# Mutating a nanobody against an RNA polymerase sigma factor

The target, an RNA polymerase sigma factor: MSRPNDVLGKSDAELVRLSLQNQDNFLFIVQRYETKLLRYIRRISGVSAEDAEDVLQEVFIKVYLKLNDFDPDLKFSSWIYRITHNQVISHYRRLKARPVGLALGENSQLIDSLISSLNLEADVELALLRADIYKVLNRLDEKYREVIVLKYFEDKNYREISDILKKPMGTVGTLLNKAKDKFRAEFERHKDIHVQFL

The starting nanobody, numbered sequentially along its chain: EVQLLESGGGLVQPGGSLRLSCAASGFIFILSAMSWVRQAPGKGPEWVSGIISYNGETYYADSVKGRFTISRDNSKNTLYLQMNSLRAEDTAVYYCAKVRGLSVRRGNFDYRGQGTLVTVSS

Here is the predicted structure of the unmutated complex.
């Protein structure tokens, strides 16, 4: 059964319009984005579920208060992700948390997209990477982890990432390439450890 | 400034019903999870019920499940507790609580009001 206020077919623009007409309709934006943004916060920061929920509440408060200031030339999804990115920087990177990096229910298609972009060989190596992809990802510096998460786990294109991070598209491209190089190097180190024990 | 004002308490016989209200101000009500907490004379506080802001999910202590119903009216910034089939052990001061974050976990309160007394007695 659908919820009593089924808004699954409405665009983000429609949800924003409804929210500006009546503030109670802001709950539709919360319902659409809560799970996505909670996962994103945890993927880039590694904080506990409880801390991630606190960050997310602060995000939704900011979105609620700034909704009239939303630039319609920007995709709403990019705008809310930008606010989320900024909130994580301001509150949880300063806390020096090392990411726990536990899997958050990723589907195999997202993982396969990252894997194919790395030009890895052999079925055995791919099985090892699938089993330990989050361990490898968690060993990356935060900036490299975040751009990989945005591209491959959040399915953002270069323009969207540019808008989210407020970096030129060329810079995003360079950062992503370097992030993949760092990921590949870290996977090779991780792979060598596993081979040593076989 | 966060303000929480409870009302609707009183004297009622066992098996009776009461509805508590809590008027809230000083924060964005629709983005806050809310709870009811009670404190019986001479005892520590006991979490009773919670409600999540964005999906309306409700949670209850085992001692009140099936008898109490939490609800909210976001247009009036008001939280409610409908109490049915009241028992003597429900006698307590009932407090409305603003919960930190999106969680309604027990004991996790940013702020609590002054309370309203419920007495269940013959």
């Amino acid at each position: 059964m659908s919820r009593p206020n089924d808004v699954l077919g409405k665009s983000d623009a429609e949800l924003v319009r409804l929210s500006l007409q009546n503030q109670d309709n802001f709950l539709f934006i919360v319902q659409r984005y809560e799970t996505k943004l909670l996962r994103y916060i945890r993927r880039i920061s590694g904080v506990s579920a409880e801390d991630a929920e606190d960050v997310l509440q602060e995000v939704f408060i900011k979105v609620y208060l700034k909704l009239n200031d939303f630039d319609p030339d920007l995709k709403f999804s990019s705008w809310i992700y930008r606010i989320t990115h900024n909130q994580v920087i301001s509150h949880y990177r300063r806390l020096k948390a090392r990411p726990v990096g536990l899997a958050l229910g990723e589907n195999s298609q997202l993982i396969d997209s990252l894997i194919s972009s790395l030009n890895l060989e052999a079925d055995v190596e791919l099985a090892l990477l699938r089993a330990d992809i989050y361990k490898v990802l968690n060993r990356l510096d935060e900036k490299y982890r975040e751009v990989i998460v945005l591209k491959y786990f959040e399915d953002k294109n270069y323009r969207e990432i540019s808008d989210i991070l407020k970096k030129p598209m060329g810079t995003v491209g360079t950062l992503l390439n370097k992030a993949k190089d760092k990921f590949r190097a870290e996977f090779e180190r991780h792979k060598d450890i596993h081979v040593q024990f076989l | 400034e966060v303000q929480l004002l409870e009302s609707g308490g009183g004297l009622v016989q066992p098996g009776g019903s009461l509805r508590l209200s809590c008027a809230a101000s000083g924060f964005i009500f629709i983005l806050s999870a809310m709870s009811w907490v009670r404190q019986a004379p001479g005892k520590g506080p006991e979490w009773v019920s919670g409600i999540i802001s964005y999906n309306g999910e409700t949670y209850y202590a085992d001692s009140v499940k099936g008898r109490f119903t939490i609800s909210r009216d976001n247009s009036k910034n008001t939280l409610y507790l409908q109490m049915n089939s009241l028992r003597a052990e429900d006698t307590a001061v009932y407090y409305c609580a603003k919960v930190r974050g999106l969680s309604v976990r027990r004991g996790n309160f940013d702020y609590r009001g002054q309370g309203t007394l419920v007495t269940v007695s013959s």

All structures and binding outcomes here were predicted computationally, not measured.

## The CDR1 loop

The first mutant, F29Y, was predicted to destabilize the complex. Neither ring held a lasting contact with the target, so the effect was presumably indirect. Elsewhere, nanobody Tyr54, Arg100 and Leu102 lost their respective contacts with target Gln31, Asp54 and Leu56.

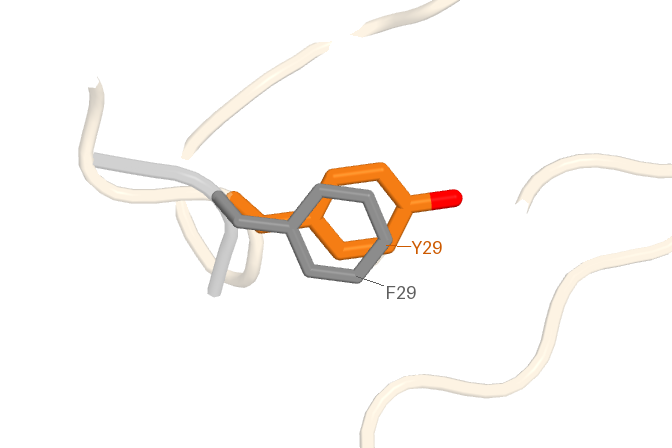
F29Y, with no target residue near enough to draw; close-ups show the old side chain in gray, the new one in orange and target residues in blue. Here and below, any dashes link polar atoms that lie close in one sampled model; the text counts only contacts that most of the models share.

With L31F, computed binding went down sharply. The leucine had nestled among target Phe26, Phe60, Ile61 and Tyr64, its backbone hydrogen-bonded to target Gln57. The mutant could not be placed reliably, but a rigid ring may have been too bulky for this hydrophobic site.

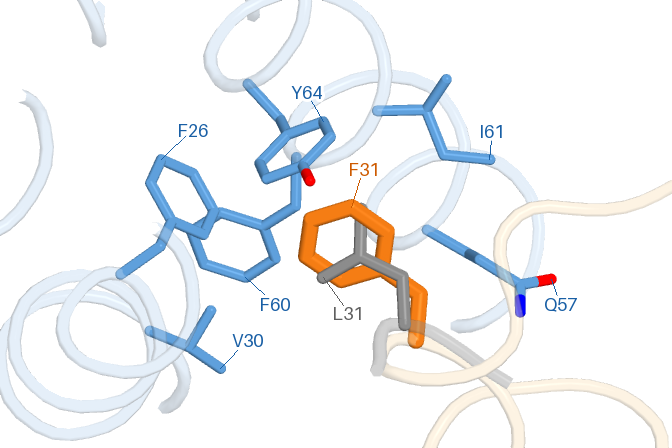
L31F among target Phe26, Gln57, Phe60, Ile61 and Tyr64.

I28Y ranked about level with the starting design, which remained the current lead. Isoleucine had rested against target Tyr64 and Leu65, and tyrosine reached Ile61 as well. The position apparently tolerated a larger side chain without profiting from it.

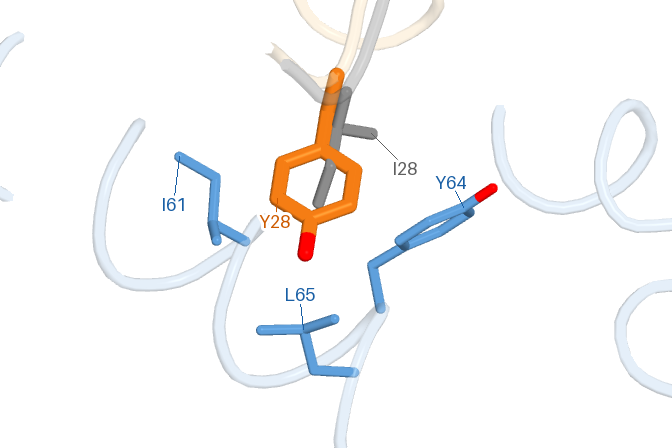
I28Y beside target Ile61, Tyr64 and Leu65.

## CDR3 and the target's helices

L102K was computed to be unfavorable. Leucine had lain against target Leu56 and Gln57, whereas the lysine mutant gave no trustworthy pose. A plausible cost was stripping water from a charged group where a nonpolar one had sat.

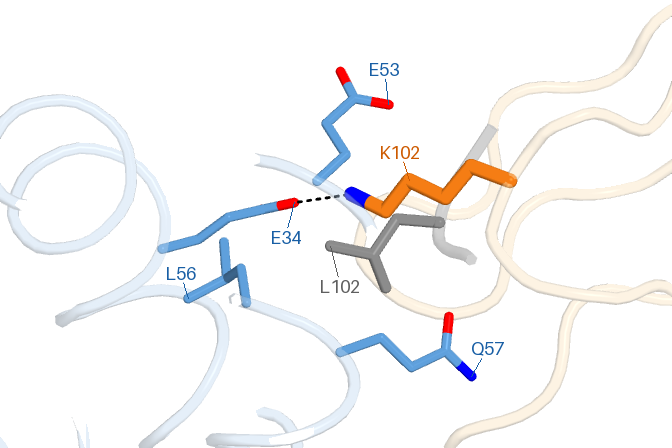
L102K with target Glu34, Glu53, Leu56 and Gln57.

I30G/V99D/S103R ranked lower than the current lead. Where serine had only grazed target Glu53, nanobody Arg103 leaned on it and formed a salt bridge with target Glu34. However, glycine gave up most of the light contacts of nanobody Ile30, and Asp99 made no persistent contact. The new salt bridge was evidently not enough, though no single mutation could be blamed.

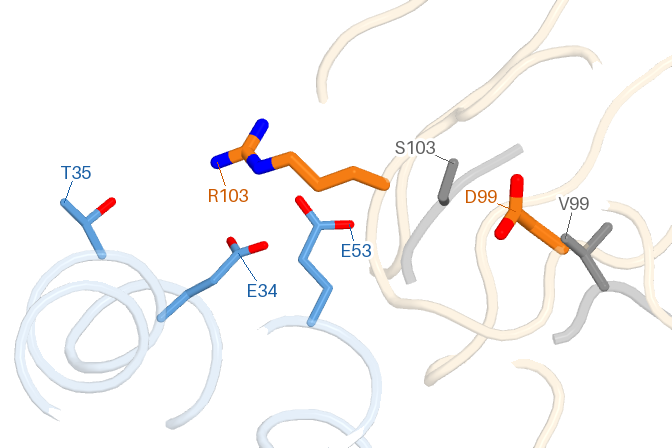
S103R and V99D with target Glu34, Thr35 and Glu53.

S103Y was predicted to stabilize the complex and became the current lead. The tyrosine lay against target Glu34 and Glu53 and hydrogen-bonded to Glu34, while nanobody Tyr54 gained packing against target Gln31. Tyrosine probably suited this acidic patch because its ring can cover the glutamates' methylene groups while its hydroxyl reaches a carboxylate too distant for serine.

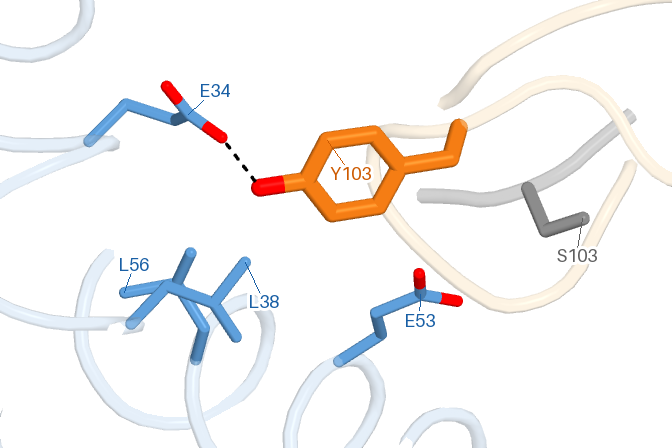
S103Y with target Glu34, Leu38, Glu53 and Leu56.

## Contacts across the three loops

For I28N/N55V, computed binding fell steeply. Nanobody Ile28 had covered target Ile61, Tyr64 and Leu65, while Asn55 had merely brushed target Gln31. Putting a polar amide on that hydrophobic patch seemed the likelier cause, but the mutations were not separated and the resulting pose was uncertain.

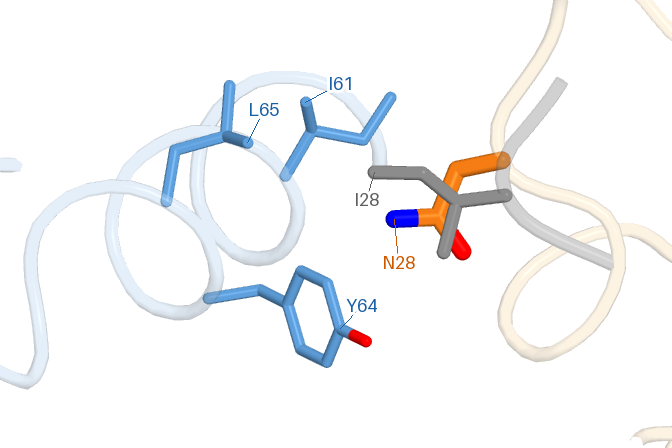
I28N beside target Ile61, Tyr64 and Leu65.

S53I/L102M ranked higher, and both mutations were carried forward. Nanobody Met102 kept leucine's contacts with target Gln57 and Phe60 but not Leu56, and Ile53 found no stable partner on the target. Nanobody Ile30 and Tyr54 also lost interactions, so the contacts did not explain the gain.

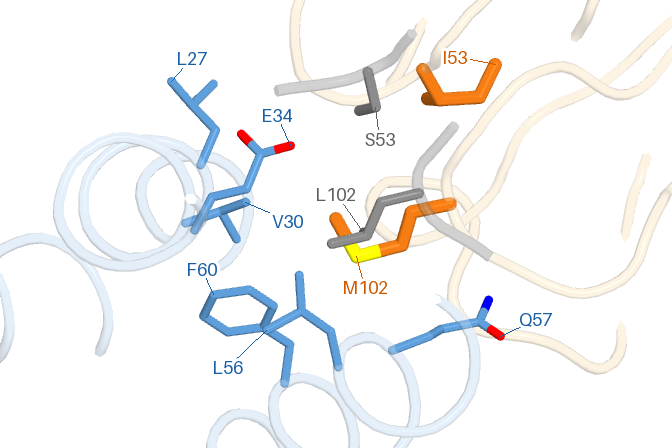
L102M and S53I with target Leu27, Val30, Leu56, Gln57 and Phe60.

V99T/M102L/Y103R was computed to be strongly unfavorable. Nanobody Arg103 paired with target Glu53, abandoning tyrosine's hydrogen bond and packing with target Glu34. On the nanobody, Leu102 regained target Leu56, Thr99 made no lasting contact, and Leu31 slipped off target Tyr64. Losing the hold on Glu34 may have contributed, but the three effects could not be untangled.

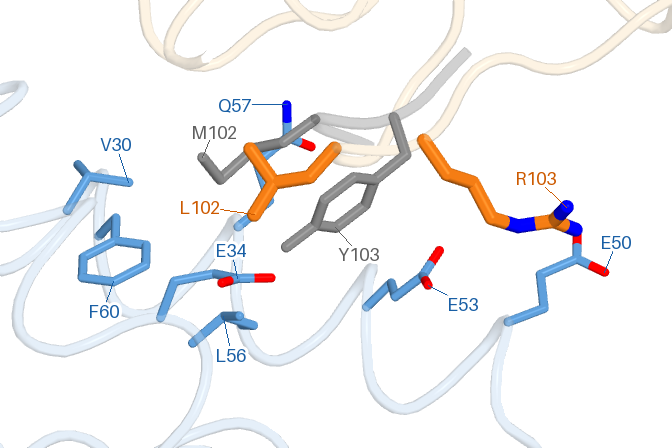
Y103R and M102L with target Glu34, Glu53, Leu56, Gln57 and Phe60.

With I30L/I52S/V99D, computed binding went up, making this mutant the current lead. Isoleucine at position 30 had only skimmed the surface, whereas leucine, branching farther from the backbone, settled against target Gln23, Phe26, Leu27 and Tyr64. Nanobody Ser52 and Asp99 did not engage the target, yet CDR2 made new contacts: its Tyr54 met target Arg3 and Pro4, and its Glu57 formed a salt bridge with Arg3. These gains seemingly outweighed packing lost elsewhere. Leu30 offered the most direct explanation, but was never tested alone.

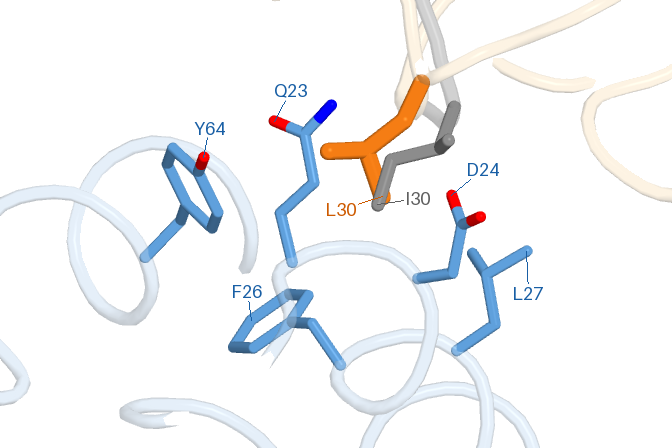
I30L among target Gln23, Asp24, Phe26, Leu27 and Tyr64.

## Charged patches and neighboring hydrophobic sites

Y54H left computed binding essentially unchanged and was not kept. Histidine preserved the hydrogen bond and packing with target Glu34 but let go of target Arg3 and Pro4. Nanobody Tyr103 gained packing on that glutamate, while Gly101 lost its hydrogen bond to target Gln57. A smaller polar ring that still reached Glu34 appeared sufficient.

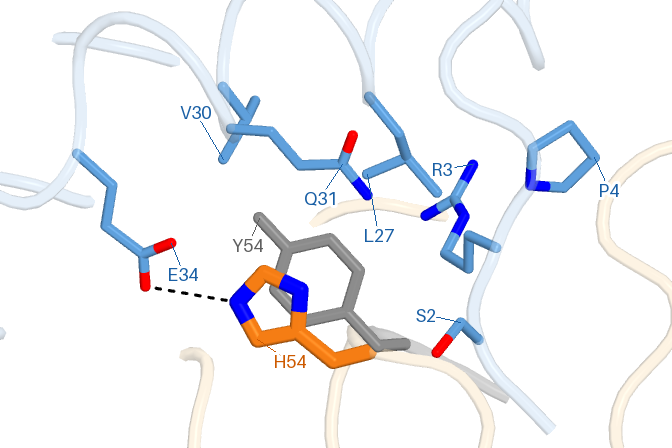
Y54H with target Arg3, Pro4, Val30, Gln31 and Glu34.

R100N/G101L was predicted to destabilize the complex. Asparagine forfeited arginine's salt bridge with target Asp54, and leucine traded glycine's backbone hydrogen bond to target Gln57 for packing against target Glu53 and Asp54. Nanobody Arg105 also lost its polar links to target Glu50 and Asp54. Nonpolar contact was probably a poor substitute for charge pairing on such an acidic stretch.

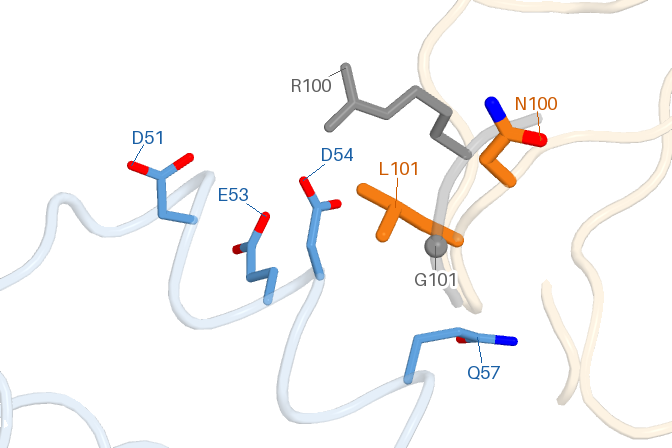
G101L and R100N with target Asp51, Glu53, Asp54 and Gln57.

L31Y/Y103R ranked far lower than the current lead. Nanobody Tyr31 kept leucine's contacts and added target Val30 and Tyr64, while Arg103 formed a salt bridge with target Glu34. However, nanobody Leu30 and Tyr54 lost packing against target Gln23 and Glu34, respectively. Taken with L31F, this suggested that a ring at position 31 strained the fit despite touching more of the target, although the arginine could have contributed.

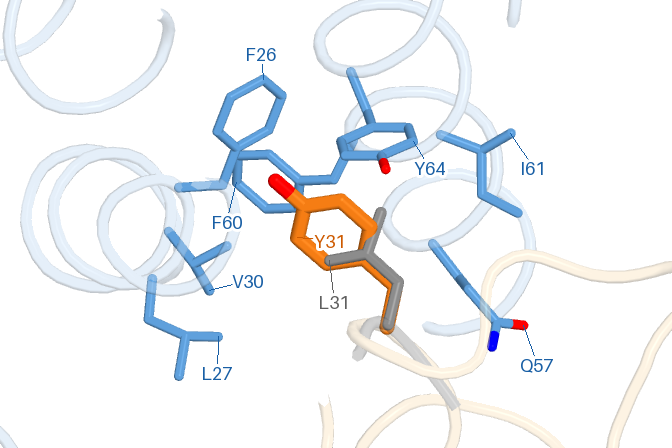
L31Y among target Phe26, Val30, Gln57, Phe60, Ile61 and Tyr64.

I53S/E57I/F109Y was computed to be unfavorable. Replacing nanobody Glu57 removed the salt bridge with target Arg3, and nanobody Tyr54 lost that arginine too. Nanobody Leu30 also came away from target Gln23 and Phe26. Since positions 53 and 109 had little or no target contact before or after, the missing charge pair was the simplest explanation, though indirect effects remained possible.

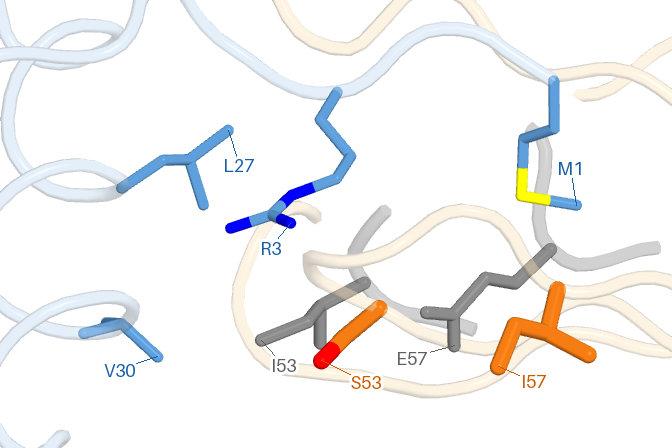
E57I and I53S with target Met1, Arg3, Leu27 and Val30.

M102L/Y103R ranked alongside the current lead and was not adopted. Leucine touched target Leu56, Gln57 and Phe60 just as methionine had. Nanobody Arg103 paired with target Glu34 but sat near target Arg3, where repulsion may have offset the attraction. The same two mutations had ranked far lower when combined with V99T, which pointed to the threonine or the earlier sequence background as the source of that loss.

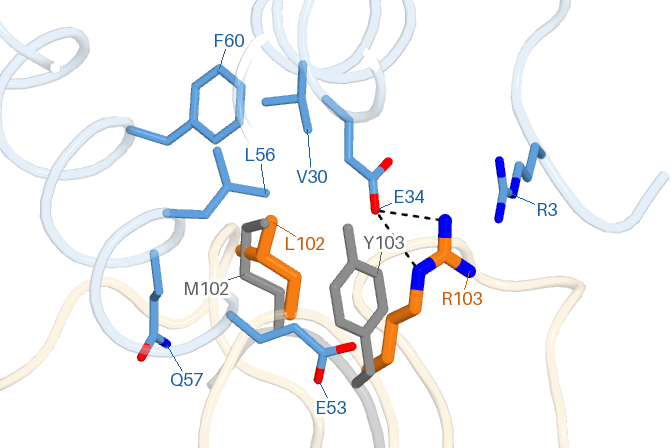
M102L and Y103R with target Arg3, Glu34, Leu56, Gln57 and Phe60.

## The interface as a whole

The best design carried I30L/I52S/S53I/V99D/L102M/S103Y. It ranked far higher than the starting nanobody, and its interface was predicted with confidence.

Its sequence: EVQLLESGGGLVQPGGSLRLSCAASGFIFLLSAMSWVRQAPGKGPEWVSGISIYNGETYYADSVKGRFTISRDNSKNTLYLQMNSLRAEDTAVYYCAKDRGMYVRRGNFDYRGQGTLVTVSS

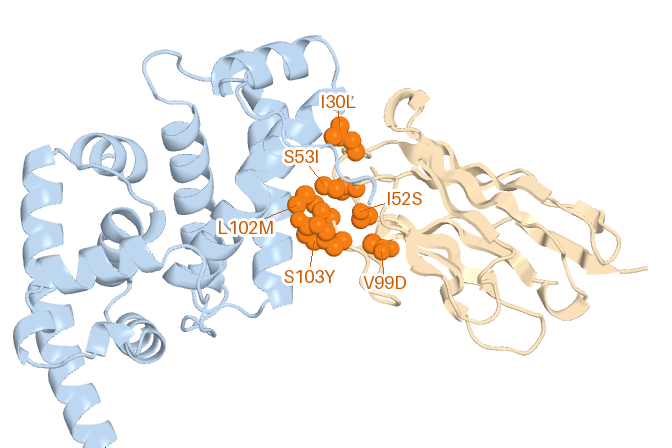
The whole final complex, with the target in pale blue, the nanobody in pale orange and side chains that differ from the start as orange spheres.

On the target's hydrophobic face, around Phe26, Phe60, Ile61 and Tyr64, the predictions favored a nonpolar CDR1: isoleucine or tyrosine at 28, leucine at 31 and, as part of a combined change, leucine at 30. Nearby, nanobody position 102 accepted methionine or leucine against target Leu56, Gln57 and Phe60, while the backbones of nanobody Leu31 and Gly101 hydrogen-bonded to that glutamine.

Around this core, they favored polar rings and complementary charges. Target Glu34 was well served by tyrosine at nanobody position 103, the only gain traced to a single mutation, and by tyrosine or histidine at 54. Nanobody Arg100 and Arg105 matched the acidic stretch at target Glu53 and Asp54, and nanobody Glu57 matched target Arg3.

The predictions argued against aromatic rings at nanobody position 31, lysine at 102 and tyrosine at 29. Less directly, the combined mutants cautioned against a small polar residue at 28 and against giving up the charges at 57 and 100.